# Interface mutations in a minibinder for a chytrid ADF-H domain protein

The target was an ADF-H (actin-depolymerizing factor homology) domain-containing protein from Chytridiomycetes. Its binding site combined strands and neighbouring helices, with hydrophobic side chains set among charged ones.

Target sequence, possibly one domain of the protein: MIYMLKHSRKAKSNAALILKIDIQSLTVIKDQFFDDAALADIAEELPDSTPRFLVVSYEMKHRDGRISYPLVGIYYNPTGSSTNNRMLYASTSSHLFQKADITGKVFDVTDPEELTDEWMIQKLEASLTRP

Starting design, a 79-residue minibinder that met the site mainly through helices 2 and 3: SKEEEEYKKELTKMYEKEKKELKKKGASEKALKLFKKSFNKILKNVFGEDDDSEEEKPFLAQIFLDIAAYLIELFMNNQ

Structure prediction before any mutation:
């Protein structure tokens, strides 16, 4: 999934992988996959009080007519998360995104309502246009 | 599938290698037991569902296993 998102343009629009940590085995595992979904649909699946990691292949339409599929990492860390979950996900976040080879495009989200096209485009444009 | 069984064999080799490295770093029997639980969970989560392509399964499984070894080293050995 992460490899396919990185090396293939199979998605017709956004594709996303939601990951979670299984507490009993201390293991990152798949939670849910979307092969064609709006960010709002993905946001609806985020729990109110438990963190998640997301890997999103975002369909970005540029002003010059080009379409690209930047790979974005999202650390979803809602304010209602337990101390143990927060520590565990924080300890995992940089290692996970480094191993998934997601560099320079990892953003924090604390509220599912932040996950909008307007937000994503703003974040991606800021990262691409900086001198 | 036959390809899936080959991927499981490769993951098992990685598990044994990572287990050996954890032992060399002084991992307790409790930590090694947890790592075995991690390996079994990864097998079920990655290979037990048919919603991924066959090529994604070894990539995801290896990442998950590497992270599991990292977390065990970070948390269980600090006790």
């Amino acid at each position: 999934m992460i490899y396919m998102l990185k090396h293939s343009r199979k998605a017709k629009s956004n594709a996303a992988l939601i990951l979670k940590i299984d507490i009993q085995s201390l293991t990152v595992i798949k939670d849910q996959f979307f092969d064609d979904a709006a960010l709002a649909d993905i946001a609806e699946e985020l729990p109110d009080s438990t963190p998640r990691f997301l890997v999103v292949s975002y369909e970005m339409k540029h002003r010059d007519g080009r379409i690209s599929y930047p790979l974005v990492g999202i650390y979803y860390n809602p304010t209602g998360s337990s101390t143990n979950n927060r520590m565990l996900y924080a300890s995992t976040s940089s290692h996970l995104f480094q191993k998934a080879d997601i560099t320079g495009k990892v953003f924090d989200v604390t509220d599912p309502e932040e996950l909008t096209d307007e937000w994503m485009i703003q974040k991606l444009e800021a990262s691409l246009t900086r001198p | 599938s036959k390809e899936e069984e080959e991927y499981k064999k490769e993951l098992t080799k990685m598990y044994e290698k990572e287990k050996k490295e954890l032992k060399k770093k002084g991992a307790s029997e409790k930590a090694l037991k947890l790592f075995k639980k991690s390996f079994n969970k990864i097998l079920k989560n990655v290979f037990g569902e048919d919603d991924d392509s066959e090529e994604e399964k070894p990539f995801l499984a290896q990442i998950f296993l590497d992270i599991a070894a990292y977390l065990i080293e970070l948390f269980m050995n600090n006790q």

Every structure and binding effect described here was computed, not measured. Each variant was made from, and compared with, the current lead. Residues belong to the binder unless marked as the target's.

## The loop and the start of helix 3

The D52F+E56M variant showed improved predicted binding and became the current lead. In the loop, Asp52 had lacked a steady partner, whereas Phe52 rested on target Leu17 and Lys30. In helix 3, Met56 met target Leu5, where Glu56 had met target Met4. Replacing acids with hydrophobic side chains plausibly suited this largely apolar patch, though neither mutation was tested alone.

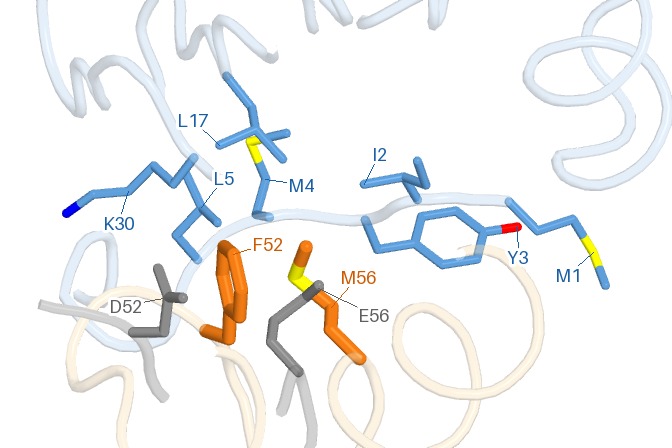
D52F and E56M near target Met4, Leu5, Leu17 and Lys30, with old side chains gray, new ones orange and target residues blue. In every panel, a dashed line is a polar contact in that particular model; some don't hold up in repeat predictions, and the text doesn't count them.

## The target's strands and N-terminus

K41T+F64L seemed to diminish predicted affinity sharply. Lys41 in helix 2 had formed a salt bridge with target Asp22, while the short, neutral Thr41 touched target Thr27. In helix 3, Leu64 kept the contact of Phe64 with target Val28 but missed target Leu19. Either loss could have mattered.

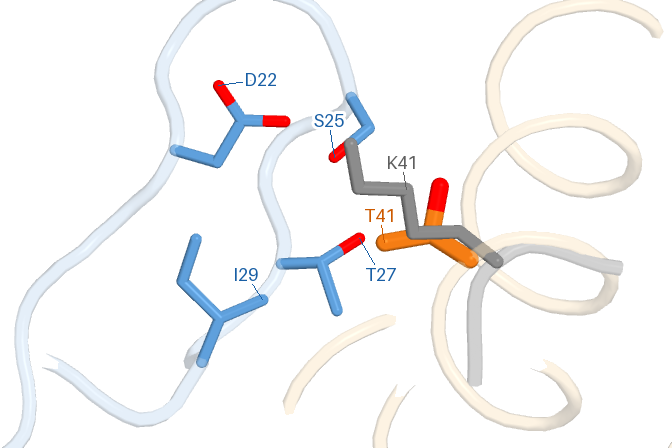
K41T near target Asp22, Ser25, Thr27 and Ile29.

Summary for F64L alone: a large predicted setback. Leu64 again reached target Val28 but not Leu19, so this mutation was damaging even with Lys41 present. Leucine is hydrophobic too, but probably could not span the strands as the flat ring had.

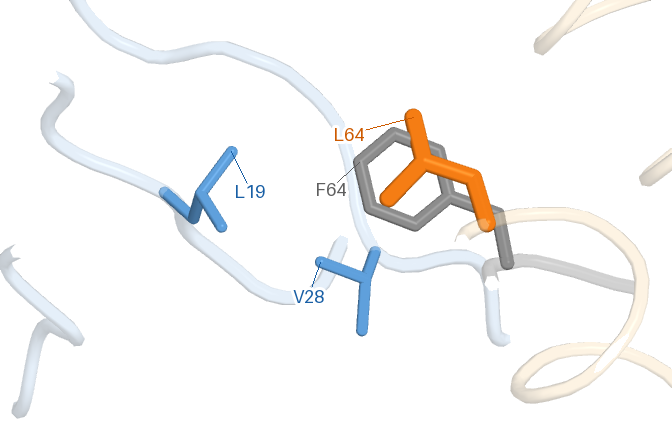
F64L near target Leu19 and Val28.

If F64I were made, binding would be expected to suffer badly. Like leucine, isoleucine retained target Val28 and lost target Leu19, suggesting that different branching could not make up for shorter reach.

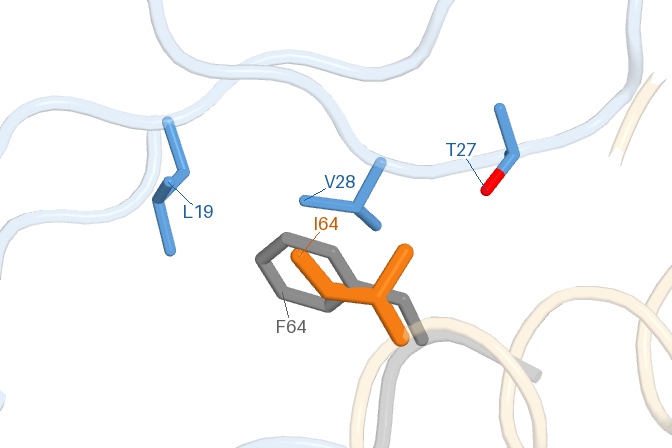
F64I near target Leu19, Thr27 and Val28.

The F59E variant showed essentially unchanged predicted binding and was not kept. Phe59 in helix 3 had lain against target Met1, Ile2 and Ala100. Glu59 kept only target Met1 but added a hydrogen bond to its backbone, which may have offset the lost packing.

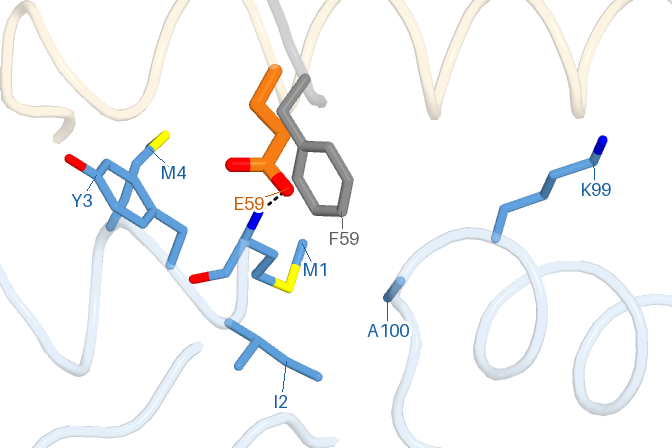
F59E near target Met1, Ile2 and Ala100.

F64W appeared to cut modelled affinity severely. Trp64 preserved the contacts with target Leu19 and Val28 and added target Ile29, so lost packing did not explain the result. The bulkier indole may have fitted poorly in a space that suited phenylalanine.

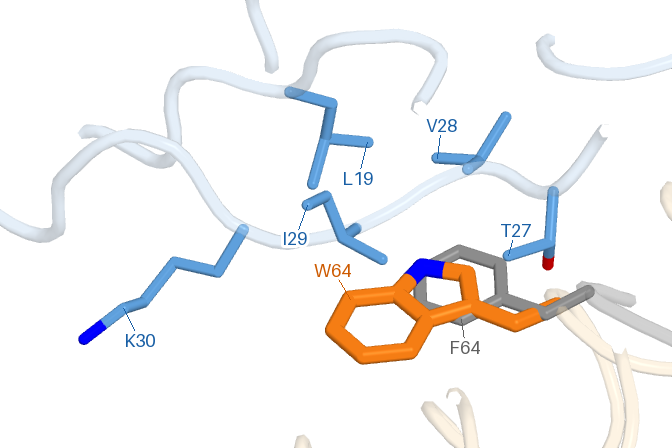
F64W near target Leu19, Val28 and Ile29.

## The loop and its flanking helices

Summary for F52D+A68G: a predicted setback. Restoring Asp52 removed the ring from target Leu17 and Lys30, and Glu49 lost its salt bridge to that lysine. Position 68 only grazed target Leu26 and Thr27 before and after, but glycine could have destabilized helix 3. The two effects were not separated.

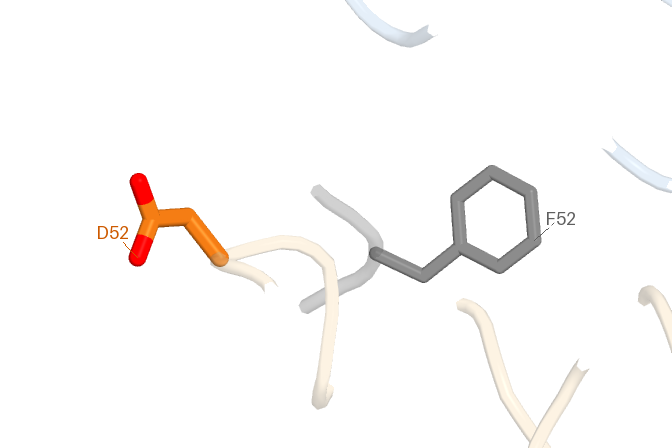
F52D, with the old binder laid onto the new pose and no target residue close enough to draw.

If K41Y+Y70H were made, predicted binding would be compromised. Tyr41 lay along target Ser25, Thr27 and Ile29 but had no charge to pair with target Asp22. In helix 3, His70 still hydrogen-bonded to target Ser91 but lacked the tyrosine's packing against target Ser91 and His95. Either change might have been responsible.

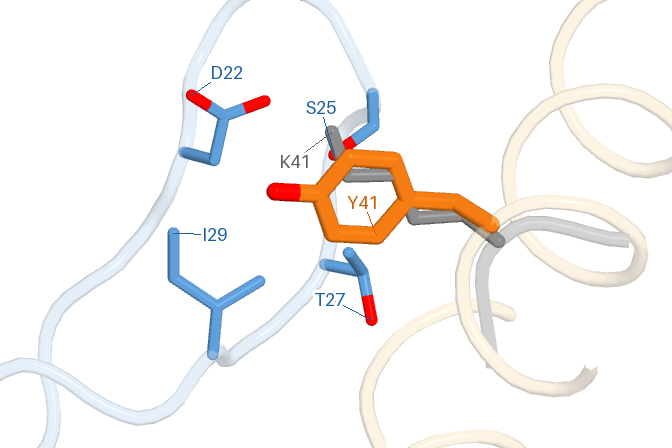
K41Y near target Asp22, Ser25, Thr27 and Ile29.

The F59S variant showed greatly reduced predicted binding. Ser59 touched target Met1 but not Ile2 or Ala100, and the Lys41 salt bridge also disappeared. Since glutamate had been tolerated, polarity alone was an unlikely cause; serine may have been too short to compensate for the missing ring.

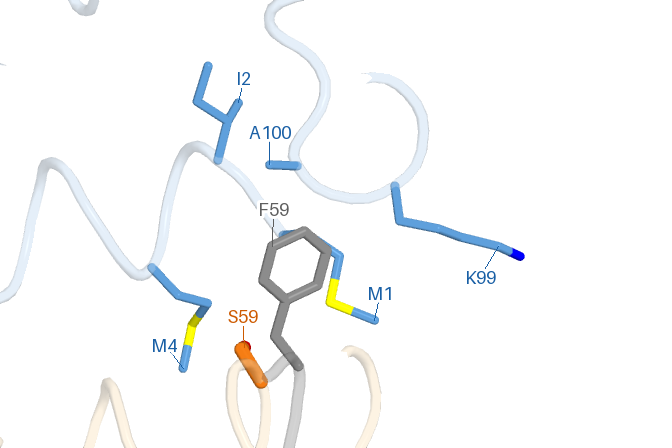
F59S near target Met1, Ile2 and Ala100.

N45S+M56F seemed to lower computed affinity. Ser45 in helix 2 settled against target Ile29, which Asn45 had only brushed, and position 56 switched from target Leu5 to Met4. Elsewhere, Lys41 lost its salt bridge and Phe59 lost target Ile2. The interface may have shifted, but neither mutation could be singled out.

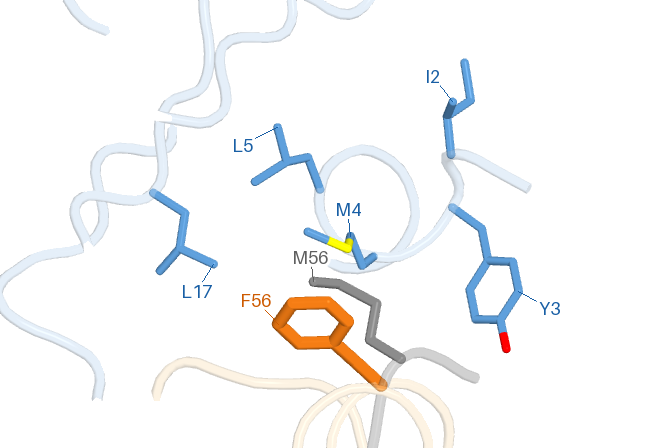
M56F near target Ile2, Met4, Leu5 and Leu17.

Summary for F64A+I72F: a major setback in predicted binding. Ala64 lost target Leu19 and scarcely reached target Val28. Further along helix 3, Phe72 gained packing on target Leu26, which Ile72 had merely skimmed. Removing Phe64 was the likelier cause, given the single mutations there.

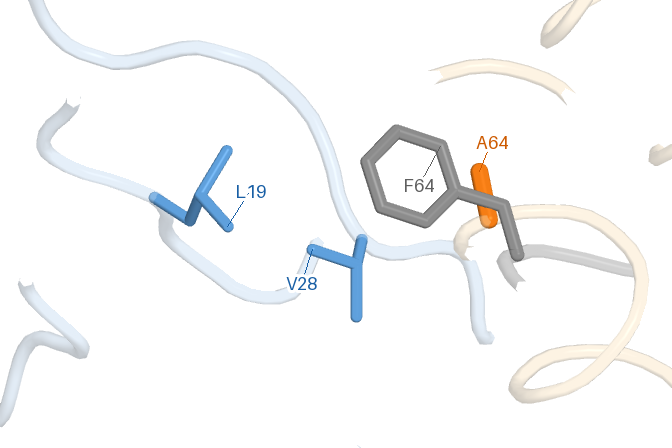
F64A near target Leu19 and Val28.

## The edges of the interface

If L34A+F59Y were made, binding would be expected to stay about the same, and the pair was not adopted. Ala34 in helix 2 gave up the leucine's contact with target Leu26. Tyr59 kept target Met1, traded target Ile2 for Met4 and hydrogen-bonded to the backbone of target Ala100. The Lys41 salt bridge vanished here too, so its loss was not always costly.

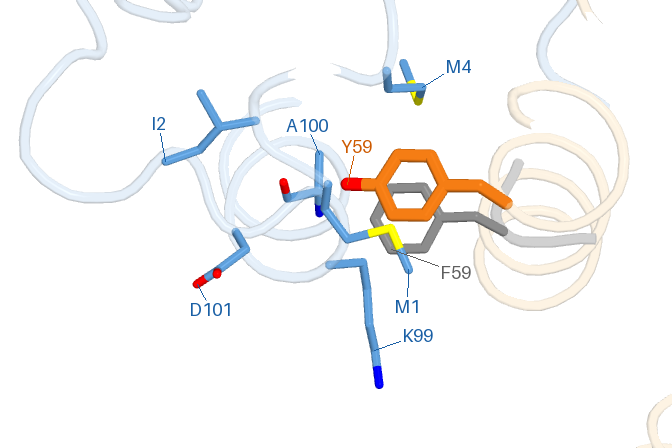
F59Y near target Met1, Ile2, Met4 and Ala100.

The S53E variant showed reduced binding in the prediction. Neither Ser53 nor Glu53 held a steady target contact, so direct interactions offered no explanation, although distant Phe75 lost target Leu26. Another negative charge may have disturbed an already acidic loop.

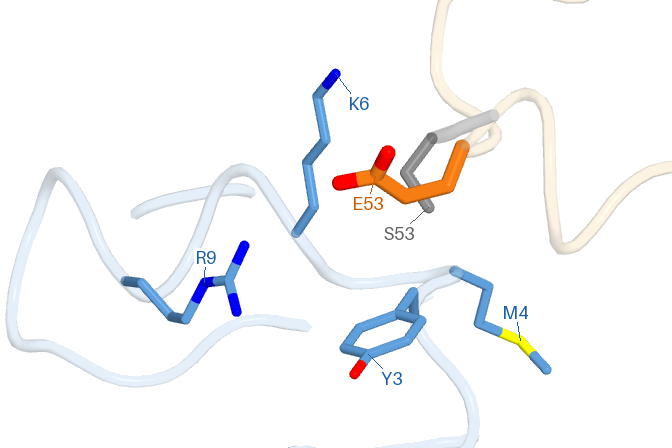
S53E near target Tyr3, Met4, Lys6 and Arg9.

Y70S seemed to weaken predicted affinity. Tyr70 had hydrogen-bonded to target Ser91 and leaned on target Ser91 and His95, while Ser70 hardly reached the histidine. A hydroxyl was apparently of little use without the ring to carry it to this target helix.

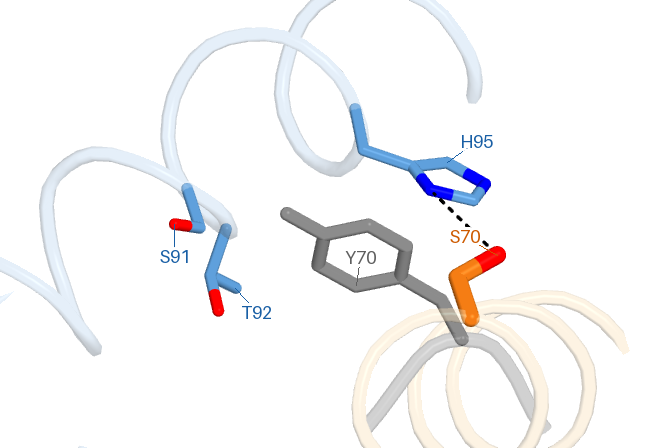
Y70S near target Ser91, Thr92 and His95.

Summary for K37E: a neutral change in predicted binding, not carried forward. Lys37 in helix 2 had only grazed target Gln24, and Glu37 had no steady partner, which probably explained why reversing the charge mattered so little.

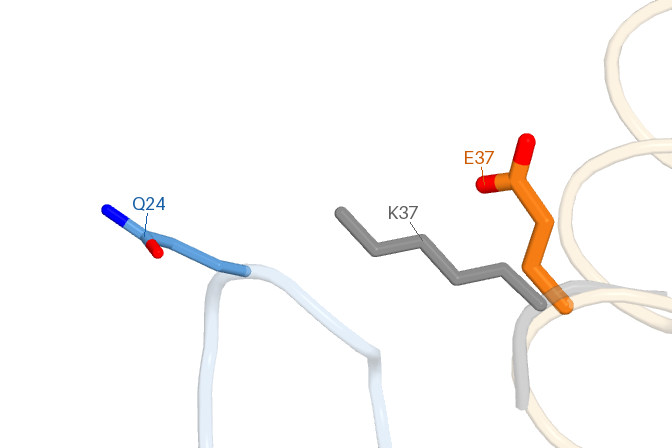
K37E near target Gln24.

## The middle of helix 3

If I63F were made, binding would be expected to improve, and this variant became the current lead. Ile63 had touched target Lys99 and Ala100; Phe63 kept both and also reached target Met1 and Leu96. The larger ring plausibly filled hydrophobic space between that target helix and the N-terminus. Ser38 also regained a hydrogen bond to target Thr27.

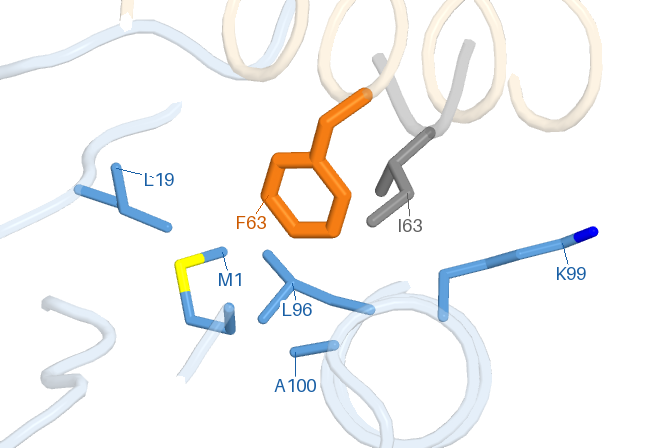
I63F near target Met1, Leu96, Lys99 and Ala100.

## The whole interface

The best design overall carried D52F+E56M+I63F. It was predicted to bind better than the starting design, with a confidently modelled interface.

Final sequence: SKEEEEYKKELTKMYEKEKKELKKKGASEKALKLFKKSFNKILKNVFGEDDFSEEMKPFLAQFFLDIAAYLIELFMNNQ

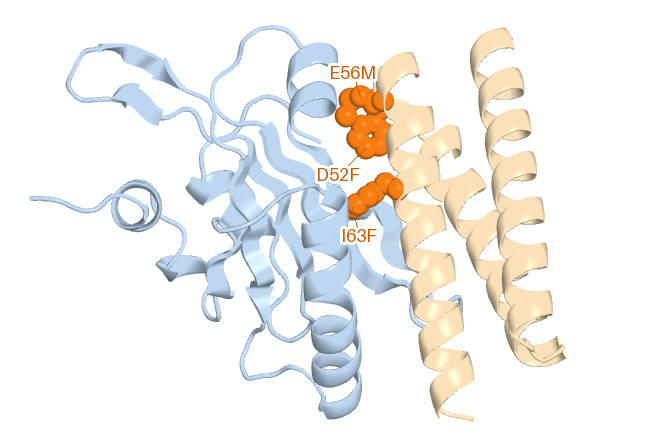
The final complex, with the target pale blue, the binder pale orange and side chains that differ from the start as orange spheres.

The predictions favored a hydrophobic, ring-rich face on helix 3. The clearest need was phenylalanine at 64, over target Leu19 and Val28, where both smaller and larger replacements fared far worse. Phenylalanine was also preferred at 63, reaching target Met1 and Leu96, and tyrosine at 70, against target Ser91 and His95. Phe52 and Met56 helped as a pair. Position 59 accepted phenylalanine, glutamate or, alongside L34A, tyrosine, while position 37 tolerated either charge.

Around this face, the final model paired Lys41 with target Asp22, Glu49 and Asp51 with target Lys30, and Asp66 with target Lys99, though none of these salt bridges was tested in isolation. The predictions argued against replacing Phe64, shrinking positions 59 or 70 to serine, and putting glutamate at loop position 53.